The target is Luciferase-like domain-containing protein.

Target sequence: MKVELGISTFGETTPLEKTGKAISHDQRIRDLVDEIVLADKLGIGAYAIGEHHRKDFAVSAPEIVLAMAASKTKQIHLSSATTNLPTINSIRVYEQYATMDTIAPGRIEIMAGCGSFTEAFDLFGYNLNDYNDLFKEKLDMFVSNKQKRNSELAWWQIHT

Starting minibinder sequence: MIELSADVTNDDGDEYTIYIEIDDDNGRITDLYAVNKDDGSVVPLLPDPARDLNRFPFIREKED

Computed backbone of the complex, before any changes:
Amino acid sequence: MKVELGISTFGETTPLEKTGKAISHDQRIRDLVDEIVLADKLGIGAYAIGEHHRKDFAVSAPEIVLAMAASKTKQIHLSSATTNLPTINSIRVYEQYATMDTIAPGRIEIMAGCGSFTEAFDLFGYNLNDYNDLFKEKLDMFVSNKQKRNSELAWWQIHT
Amino acid sequence: MIELSADVTNDDGDEYTIYIEIDDDNGRITDLYAVNKDDGSVVPLLPDPARDLNRFPFIREKED
């Protein structure tokens, strides 16, 4: 059995224990891209970034950070972990990741999930009680659109 | 504390051993560095002081 090592992160800006100071959002994102580039150069197989809609997280749009990394890497697989599928337009998500795949073919991935914070539901106007039905609906839309486009874009589902 | 290592090869054919130290209470990476198999040089991946930020390892099956 052949396996590969991956690293995941939340993209948080929580105050560092050693300094008591939070990293600025811009510094967090720059450091994250640099870390992915180094991981790629070393041969680490995958890097995954979370989606969080809170002020103490720099990454609410992991696809943007992944796109920055995709243009600067050669072999590392790049994924969300996880895309908050219930609260997004699944056609737009497909289009964003498919666009990244054109410059990093075979390396761009989506890990679909339910999200870890209710703030995203309030922000986008969704009711938490519809959560499971909304996830299933958005997943079906994503898979259907991917099939119509005959896409090789890799995707995964994670239960919460 | 859990200590793991993994052998990796980059696209240029360079070989490294990745060493990972993991907090077994929460699964967080507490140290992460690579050792070049040819010359023994060490490449740290966790910058001070940002090593306190959450990073988690994962393992998956690789396509041939």
């Amino acid at each position: 059995m052949k396996v590969e090592l991956g690293i995941s992160t939340f993209g948080e800006t929580t105050p560092l224990e050693k300094t008591g100071k939070a990293i600025s959002h811009d510094q967090r994102i720059r450091d994250l891209v640099d870390e992915i580039v180094l991981a790629d150069k070393l041969g680490i197989g995958a890097y995954a970034i979370g989606e969080h809609h809170r002020k103490d997280f720099a990454v609410s749009a992991p696809e943007i950070v992944l796109a920055m990394a995709a243009s600067k890497t050669k072999q590392i697989h790049l994924s969300s972990a996880t895309t908050n599928l219930p609260t997004i337009n699944s056609i737009r998500v497909y289009e964003q990741y498919a666009t990244m795949d054109t410059i990093a073919p075979g390396r761009i991935e989506i890990m679909a999930g339910c999200g870890s914070f209710t703030e995203a539901f309030d922000l986008f106007g969704y009711n938490l009680n519809d959560y499971n039905d909304l996830f299933k609906e958005k997943l079906d839309m994503f898979v259907s659109n991917k099939q119509k486009r005959n896409s090789e874009l890799a995707w995964w589902q994670i239960h919460t | 504390m859990i200590e793991l290592s993994a052998d990796v090869t980059n696209d240029d054919g360079d070989e490294y051993t990745i060493y990972i130290e993991i907090d077994d209470d929460n699964g967080r990476i507490t140290d992460l560095y690579a050792v070049n198999k040819d010359d023994g040089s060490v490449v740290p991946l966790l910058p001070d002081p940002a090593r306190d930020l959450n990073r988690f390892p994962f393992i998956r099956e690789k396509e041939d």

All structures and outcomes here are computed predictions, with none confirmed by experiment.

## Mutant 1

L to V at position 45 and D to E at position 48 leave the ranking about the same, so the starting design remains the parent. In the binder's loop, the shorter V45 keeps target L38 but no longer reaches L42. E48 preserves the negative charge and the salt bridge to target K18.

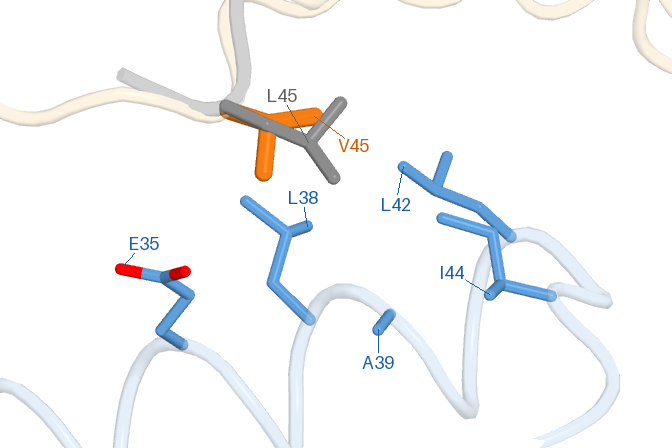
L to V at position 45, with the old side chain gray, the new one orange and target E35, L38, A39, L42 and I44 blue. Here and below, any dashes link polar atoms that lie close in one sampled model; the discussion ignores those that don't recur across predictions.

## Mutant 2

With D to E at position 31 and E to R at position 63, the mutant ranks higher and becomes the parent. Strand position 31 makes no lasting target contact in either form. Loop residue E63 makes none either, while R63 grazes target H77 and E109. A positive charge near E109 may be favorable, but such faint contacts do not settle which substitution helps.

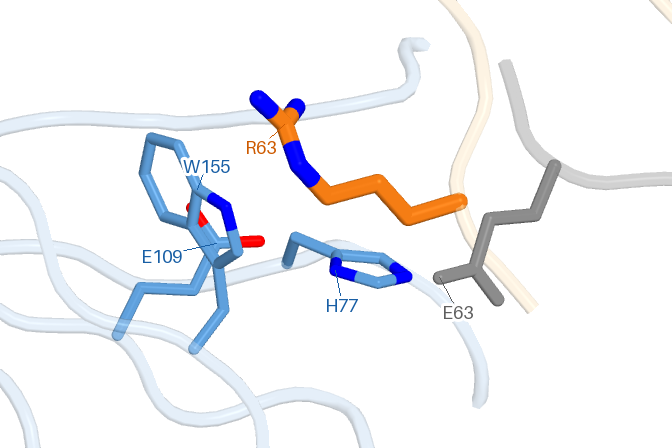
E to R at position 63, with target H77, E109 and W155.

## Mutant 3

V to M at position 8 and A to V at position 50 are together expected to hurt, and both are dropped. On the first strand, M8 keeps target G43 and also reaches L5, while binder I18 loses target L5 and I44. The longer methionine may displace a useful neighbor. Loop position 50 stays at the fringe of the interface.

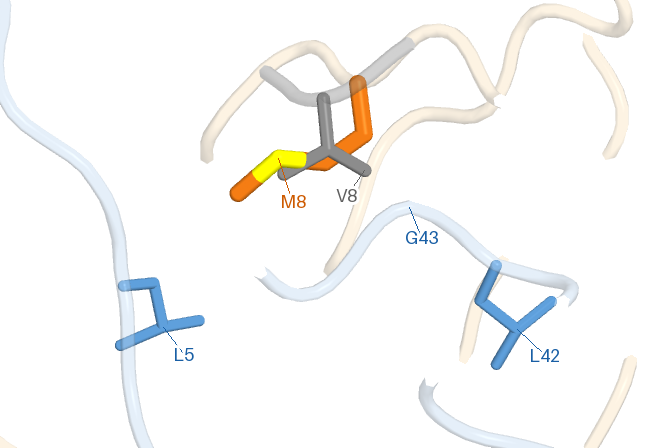
V to M at position 8, with target L5, L42 and G43.

## Mutant 4

This mutant combines V to T at position 8, R to Y at position 55 and F to Y at position 56. It scores above the parent, and all three carry forward.

T8 still rests against target G43 and adds a hydrogen bond to the backbone of L42. In the loop, R55 forms a salt bridge with target E35 but sits near the positive R28. Y55 instead hydrogen bonds to both and lies against target T9 and E35, plausibly relieving repulsion. Y56 keeps the backbone pairing with target S8 and the contact with F10. No single substitution can be credited.

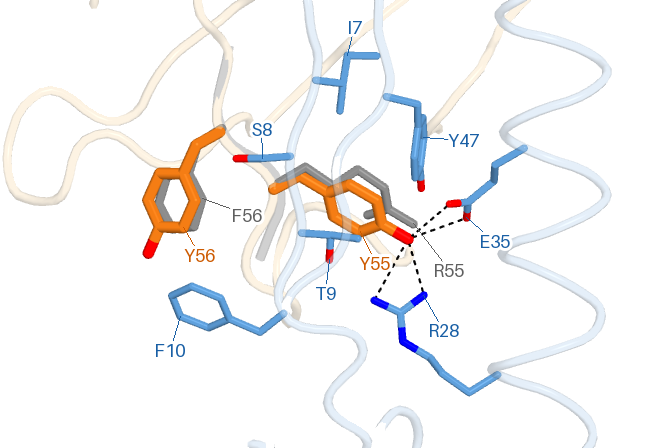
R to Y at position 55 and F to Y at position 56, with target S8, T9, F10, R28 and E35.

## Mutant 5

The predicted effect of A to P at position 34 and F to Y at position 58 is neutral, and the parent stays. P34 meets target L42 as alanine does. On the fifth strand, Y58 retains the backbone pairing with target G6 and the packing across G6, I7, S8, A46 and A48. It also reaches target M111, with no evident benefit.

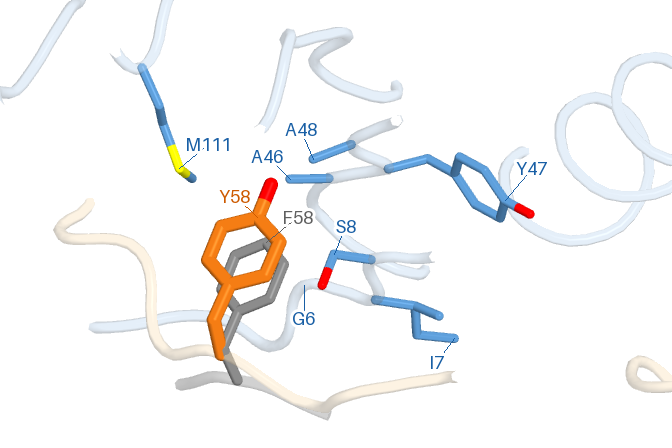
F to Y at position 58, with target G6, I7, S8, A46, A48 and M111.

## Mutant 6

D to S at position 11 and L to R at position 46 score level with the parent and are not kept. S11 holds the backbone hydrogen bond to target Q75 but loses K74. R46 gives up leucine's contact with target E35. These lost loop contacts appear dispensable in this combination.

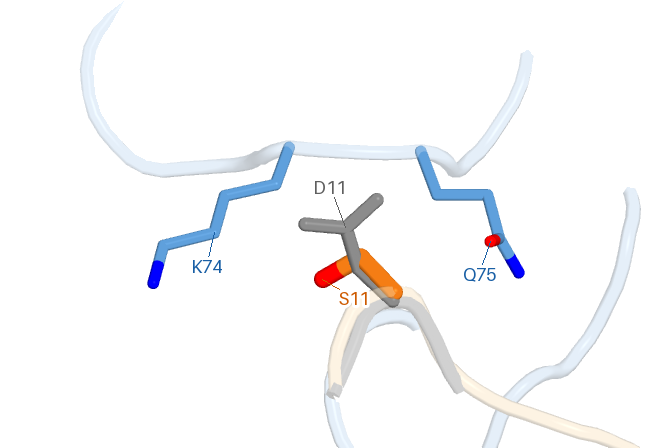
D to S at position 11, with target K74 and Q75.

## Mutant 7

With I to N at position 18, Y to F at position 55 and R to L at position 60, the mutant is expected to be a much weaker binder and is discarded.

The polar N18 loses the hydrophobic contact with target L5, though it hydrogen bonds to the L42 backbone. F55 lacks the hydroxyl and loses the hydrogen bonds to target R28 and E35. L60 keeps its backbone pairing with target E4 but forfeits the salt bridges to E4 and E109 and the hydrogen bond to H77. Any of these losses could contribute.

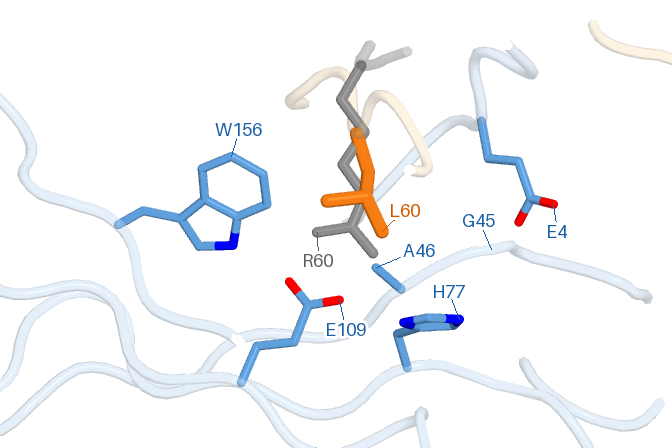
R to L at position 60, with target E4, H77, E109 and W156.

## Mutant 8

N to Q at position 54 and F to M at position 58 make little difference to the ranking, so the parent stands. Q54 keeps its backbone hydrogen bonds to target T9 and E12 but loses the side-chain bond to E12. M58 covers most of phenylalanine's patch, missing only target A46, which suggests that an aromatic ring is not essential here.

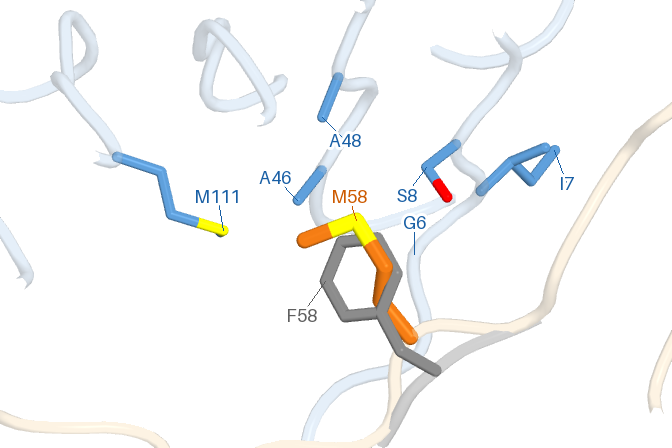
F to M at position 58, with target G6, I7, S8, A46 and A48.

## Mutant 9

I to P at position 29, A to P at position 34 and R to A at position 60 rank far lower together, and none is kept. P29 loses a faint contact with target I7, and P34 still meets L42. A60 retains the backbone pairing but none of arginine's side-chain interactions with target E4, H77 and E109.

Since P34 is tolerated in mutant 5 and mutant 7 also removes R60, the missing arginine is a likely cause. Backbone strain from the prolines remains possible.

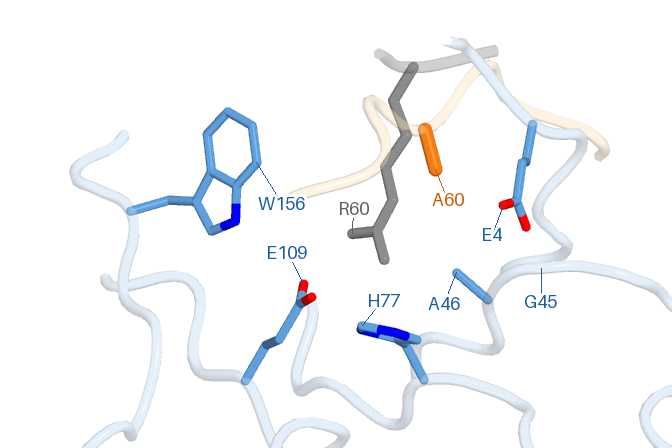
R to A at position 60, with target E4, H77, E109 and W156.

## Mutant 10

D to A at position 38, D to H at position 52 and I to L at position 59 are expected neither to help nor to hurt, leaving the parent in place. Position 38 has no stable target contact either way. H52 settles against target E17, where this parent's D52 only brushes E12 and L16. L59 keeps target V3 but loses L5.

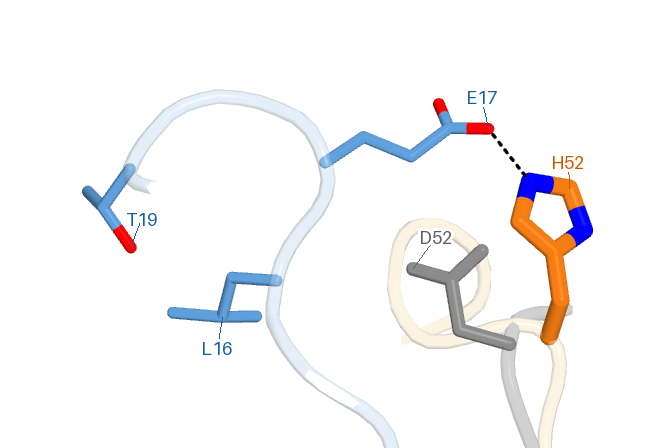
D to H at position 52, with target L16, E17 and T19.

## Mutant 11

A mutant with I to L at position 29 and L to V at position 45 ranks alongside the parent and is not adopted. Position 29 still only skims target I7. L45 spans E35, L38, A39 and L42 on the target helix, whereas V45 reaches only L38. As in mutant 1, a smaller hydrophobic residue seems sufficient.

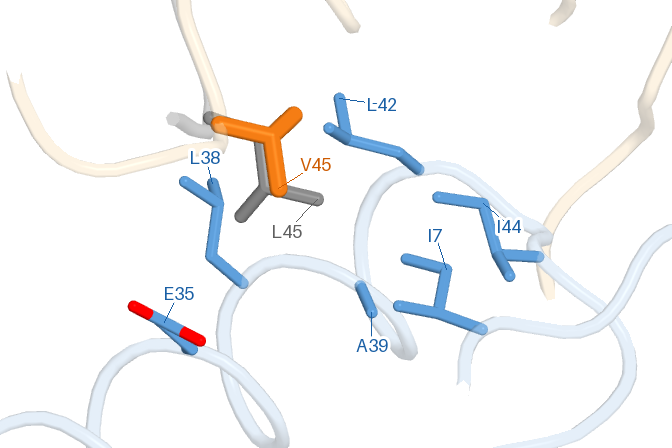
L to V at position 45, with target E35, L38, A39 and L42.

## Mutant 12

D to A at position 11 and E to P at position 61 have no clear predicted effect, and the parent is unchanged. A11 keeps the contact with target K74 and the hydrogen bond to Q75, which comes from the binder's backbone and needs no acidic side chain. P61 lies against target M1 as glutamate does.

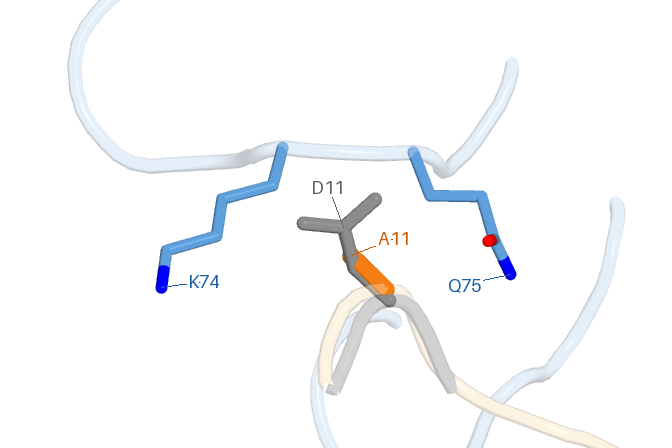
D to A at position 11, with target K74 and Q75.

## Mutant 13

N to D at position 54, Y to F at position 56 and P to L at position 57 score about even with the parent and are left behind. D54 keeps its backbone hydrogen bonds but trades the side-chain bond to target E12 for a nearby like charge. F56 makes the same contacts as tyrosine, and L57 sits more firmly against target L5. Gains and losses may cancel, or each may be small.

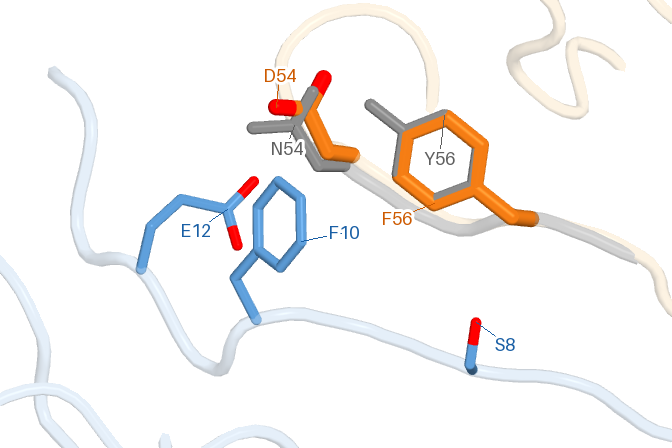
N to D at position 54 and Y to F at position 56, with target S8, F10 and E12.

## Mutant 14

With A to K at position 50 and L to Q at position 53, the mutant is expected to be a stronger binder and becomes the parent. A50 has no lasting target contact, whereas the long, positive K50 lies against the acidic target E35, though without a salt bridge. Q53 exchanges leucine's contact with target E12 for contacts with T14 and R28, and hydrogen bonds to the T14 backbone. Polar side chains seem to suit this polar surface, but their separate contributions are unknown.

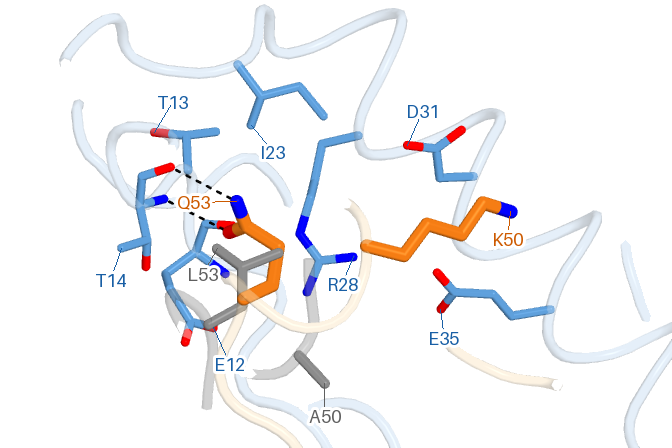
L to Q at position 53 and A to K at position 50, with target E12, T14, R28 and E35.

## Mutant 15

The predicted effect of T to Y at position 9 and P to S at position 57 is negative, so neither carries forward. Their own contacts do not explain it: Y9 keeps the backbone hydrogen bond to target Q75, and S57 grazes target L5 and G6 as proline does. Nearby, binder Y55 loses target I7 and binder Y56 loses a hydrogen bond to target S8, so the cost may be indirect.

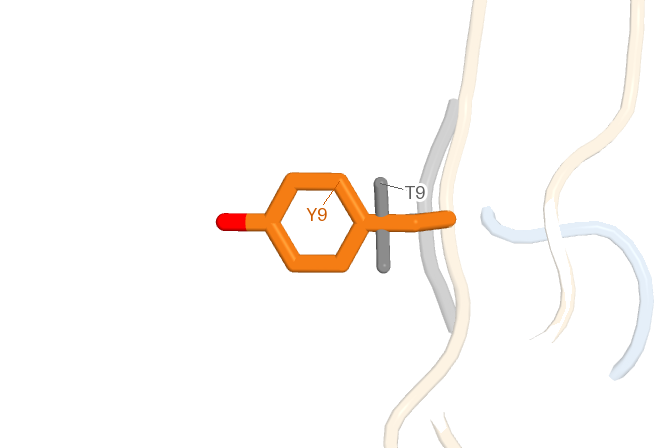
T to Y at position 9, with no target residue near enough to be drawn.

## Mutant 16

P to L at position 49 and D to A at position 52 score below the parent and are dropped. Both positions disengage, giving up proline's contact with target L16 and aspartate's contacts with L16 and E17, including a hydrogen bond to the E17 backbone. Binder K50 and Q53 also lose target E35 and T14, respectively, which suggests that the loop shifts as a whole.

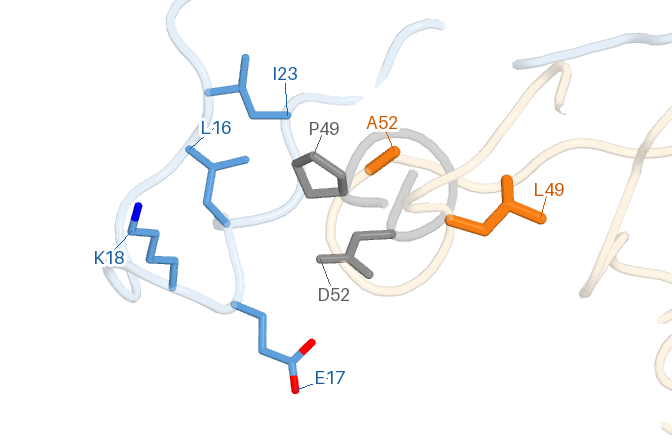
D to A at position 52 and P to L at position 49, with target L16, E17, K18 and I23.

## Mutant 17

D to Q at position 11, A to L at position 34 and K to E at position 62 are expected to hurt greatly, and the parent is retained.

Q11 trades its backbone hydrogen bond to target Q75 for bonds to D40, and neighboring binder D12 loses its salt bridge to target K74. The bulkier L34 reaches target I44 as well as L42. E62 keeps the backbone pairing with target K2 but loses the packing against V3 and E4, and puts a negative charge near E4. Repulsion and a rearranged loop are both plausible causes.

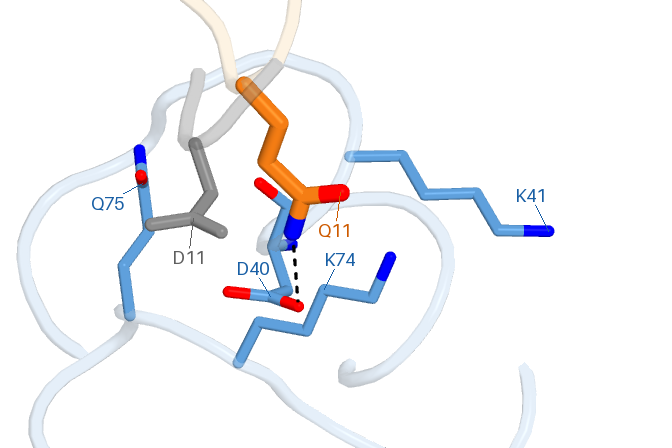
D to Q at position 11, with target D40, K41, K74 and Q75.

## Mutant 18

With I to Y at position 20 and Y to W at position 55, the mutant ranks far lower and is set aside. On the second strand, Y20 keeps target L5 and adds a hydrogen bond to the G6 backbone, but binder I18 loses L5. W55 still hydrogen bonds to target E35 but loses the bond to R28 and the contact with T9. Either larger side chain may crowd the interface.

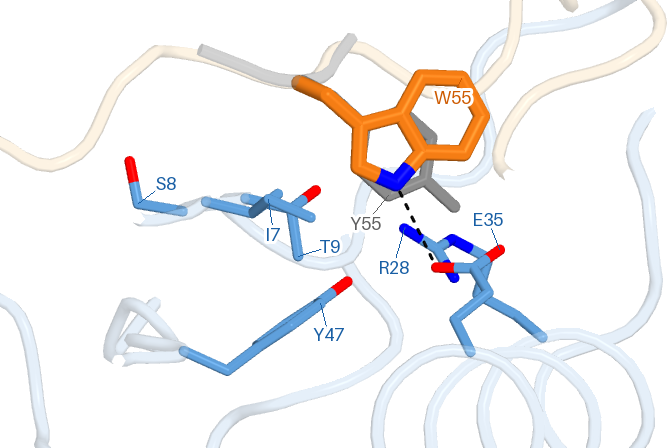
Y to W at position 55, with target I7, T9, R28 and E35.

## What the predictions favor

The best design is mutant 14, which ranks far above the start and has a confidently predicted interface. It carries the new residues T8, E31, K50, Q53, Y55, Y56 and R63.

Final sequence: MIELSADTTNDDGDEYTIYIEIDDDNGRITELYAVNKDDGSVVPLLPDPKRDQNYYPFIREKRD

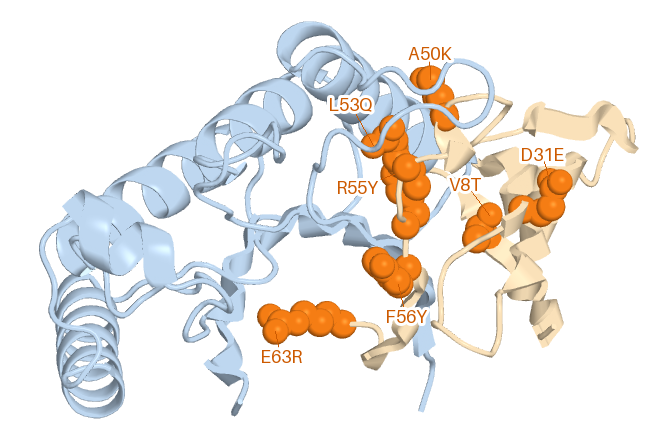
The final complex, with the target pale blue, the binder pale orange and side chains that differ from the start as orange spheres.

The predictions favor a binder that pairs its backbone with the target's N-terminal strand, using positions 56, 58, 60 and 62 against target S8, G6, E4 and K2. Position 56 accepts F or Y, and position 58 accepts F, Y or M. Positive side chains are favored at 60 and 62, both near target E4, with R60 also reaching E109.

In the preceding loop, the favored pattern is P49 against target L16, followed by polar K50, D52 and Q53, with Y55 hydrogen bonding to both target R28 and E35. Compact hydrophobic residues at 18, 20, 34, 43 and 45 cover target L5, L38, L42 and I44, with a small hydrogen-bonding T8 alongside. Positions 45, 54 and 61 tolerate some variation, as does position 11 with small residues.

The predictions argue against removing or reversing the charges at 60 and 62, replacing Y55 with F or W, or disturbing P49 and D52. They also disfavor a polar residue at 18 and extra bulk at 8 or 20. Each of these cautions is inferred from mutants that combine substitutions.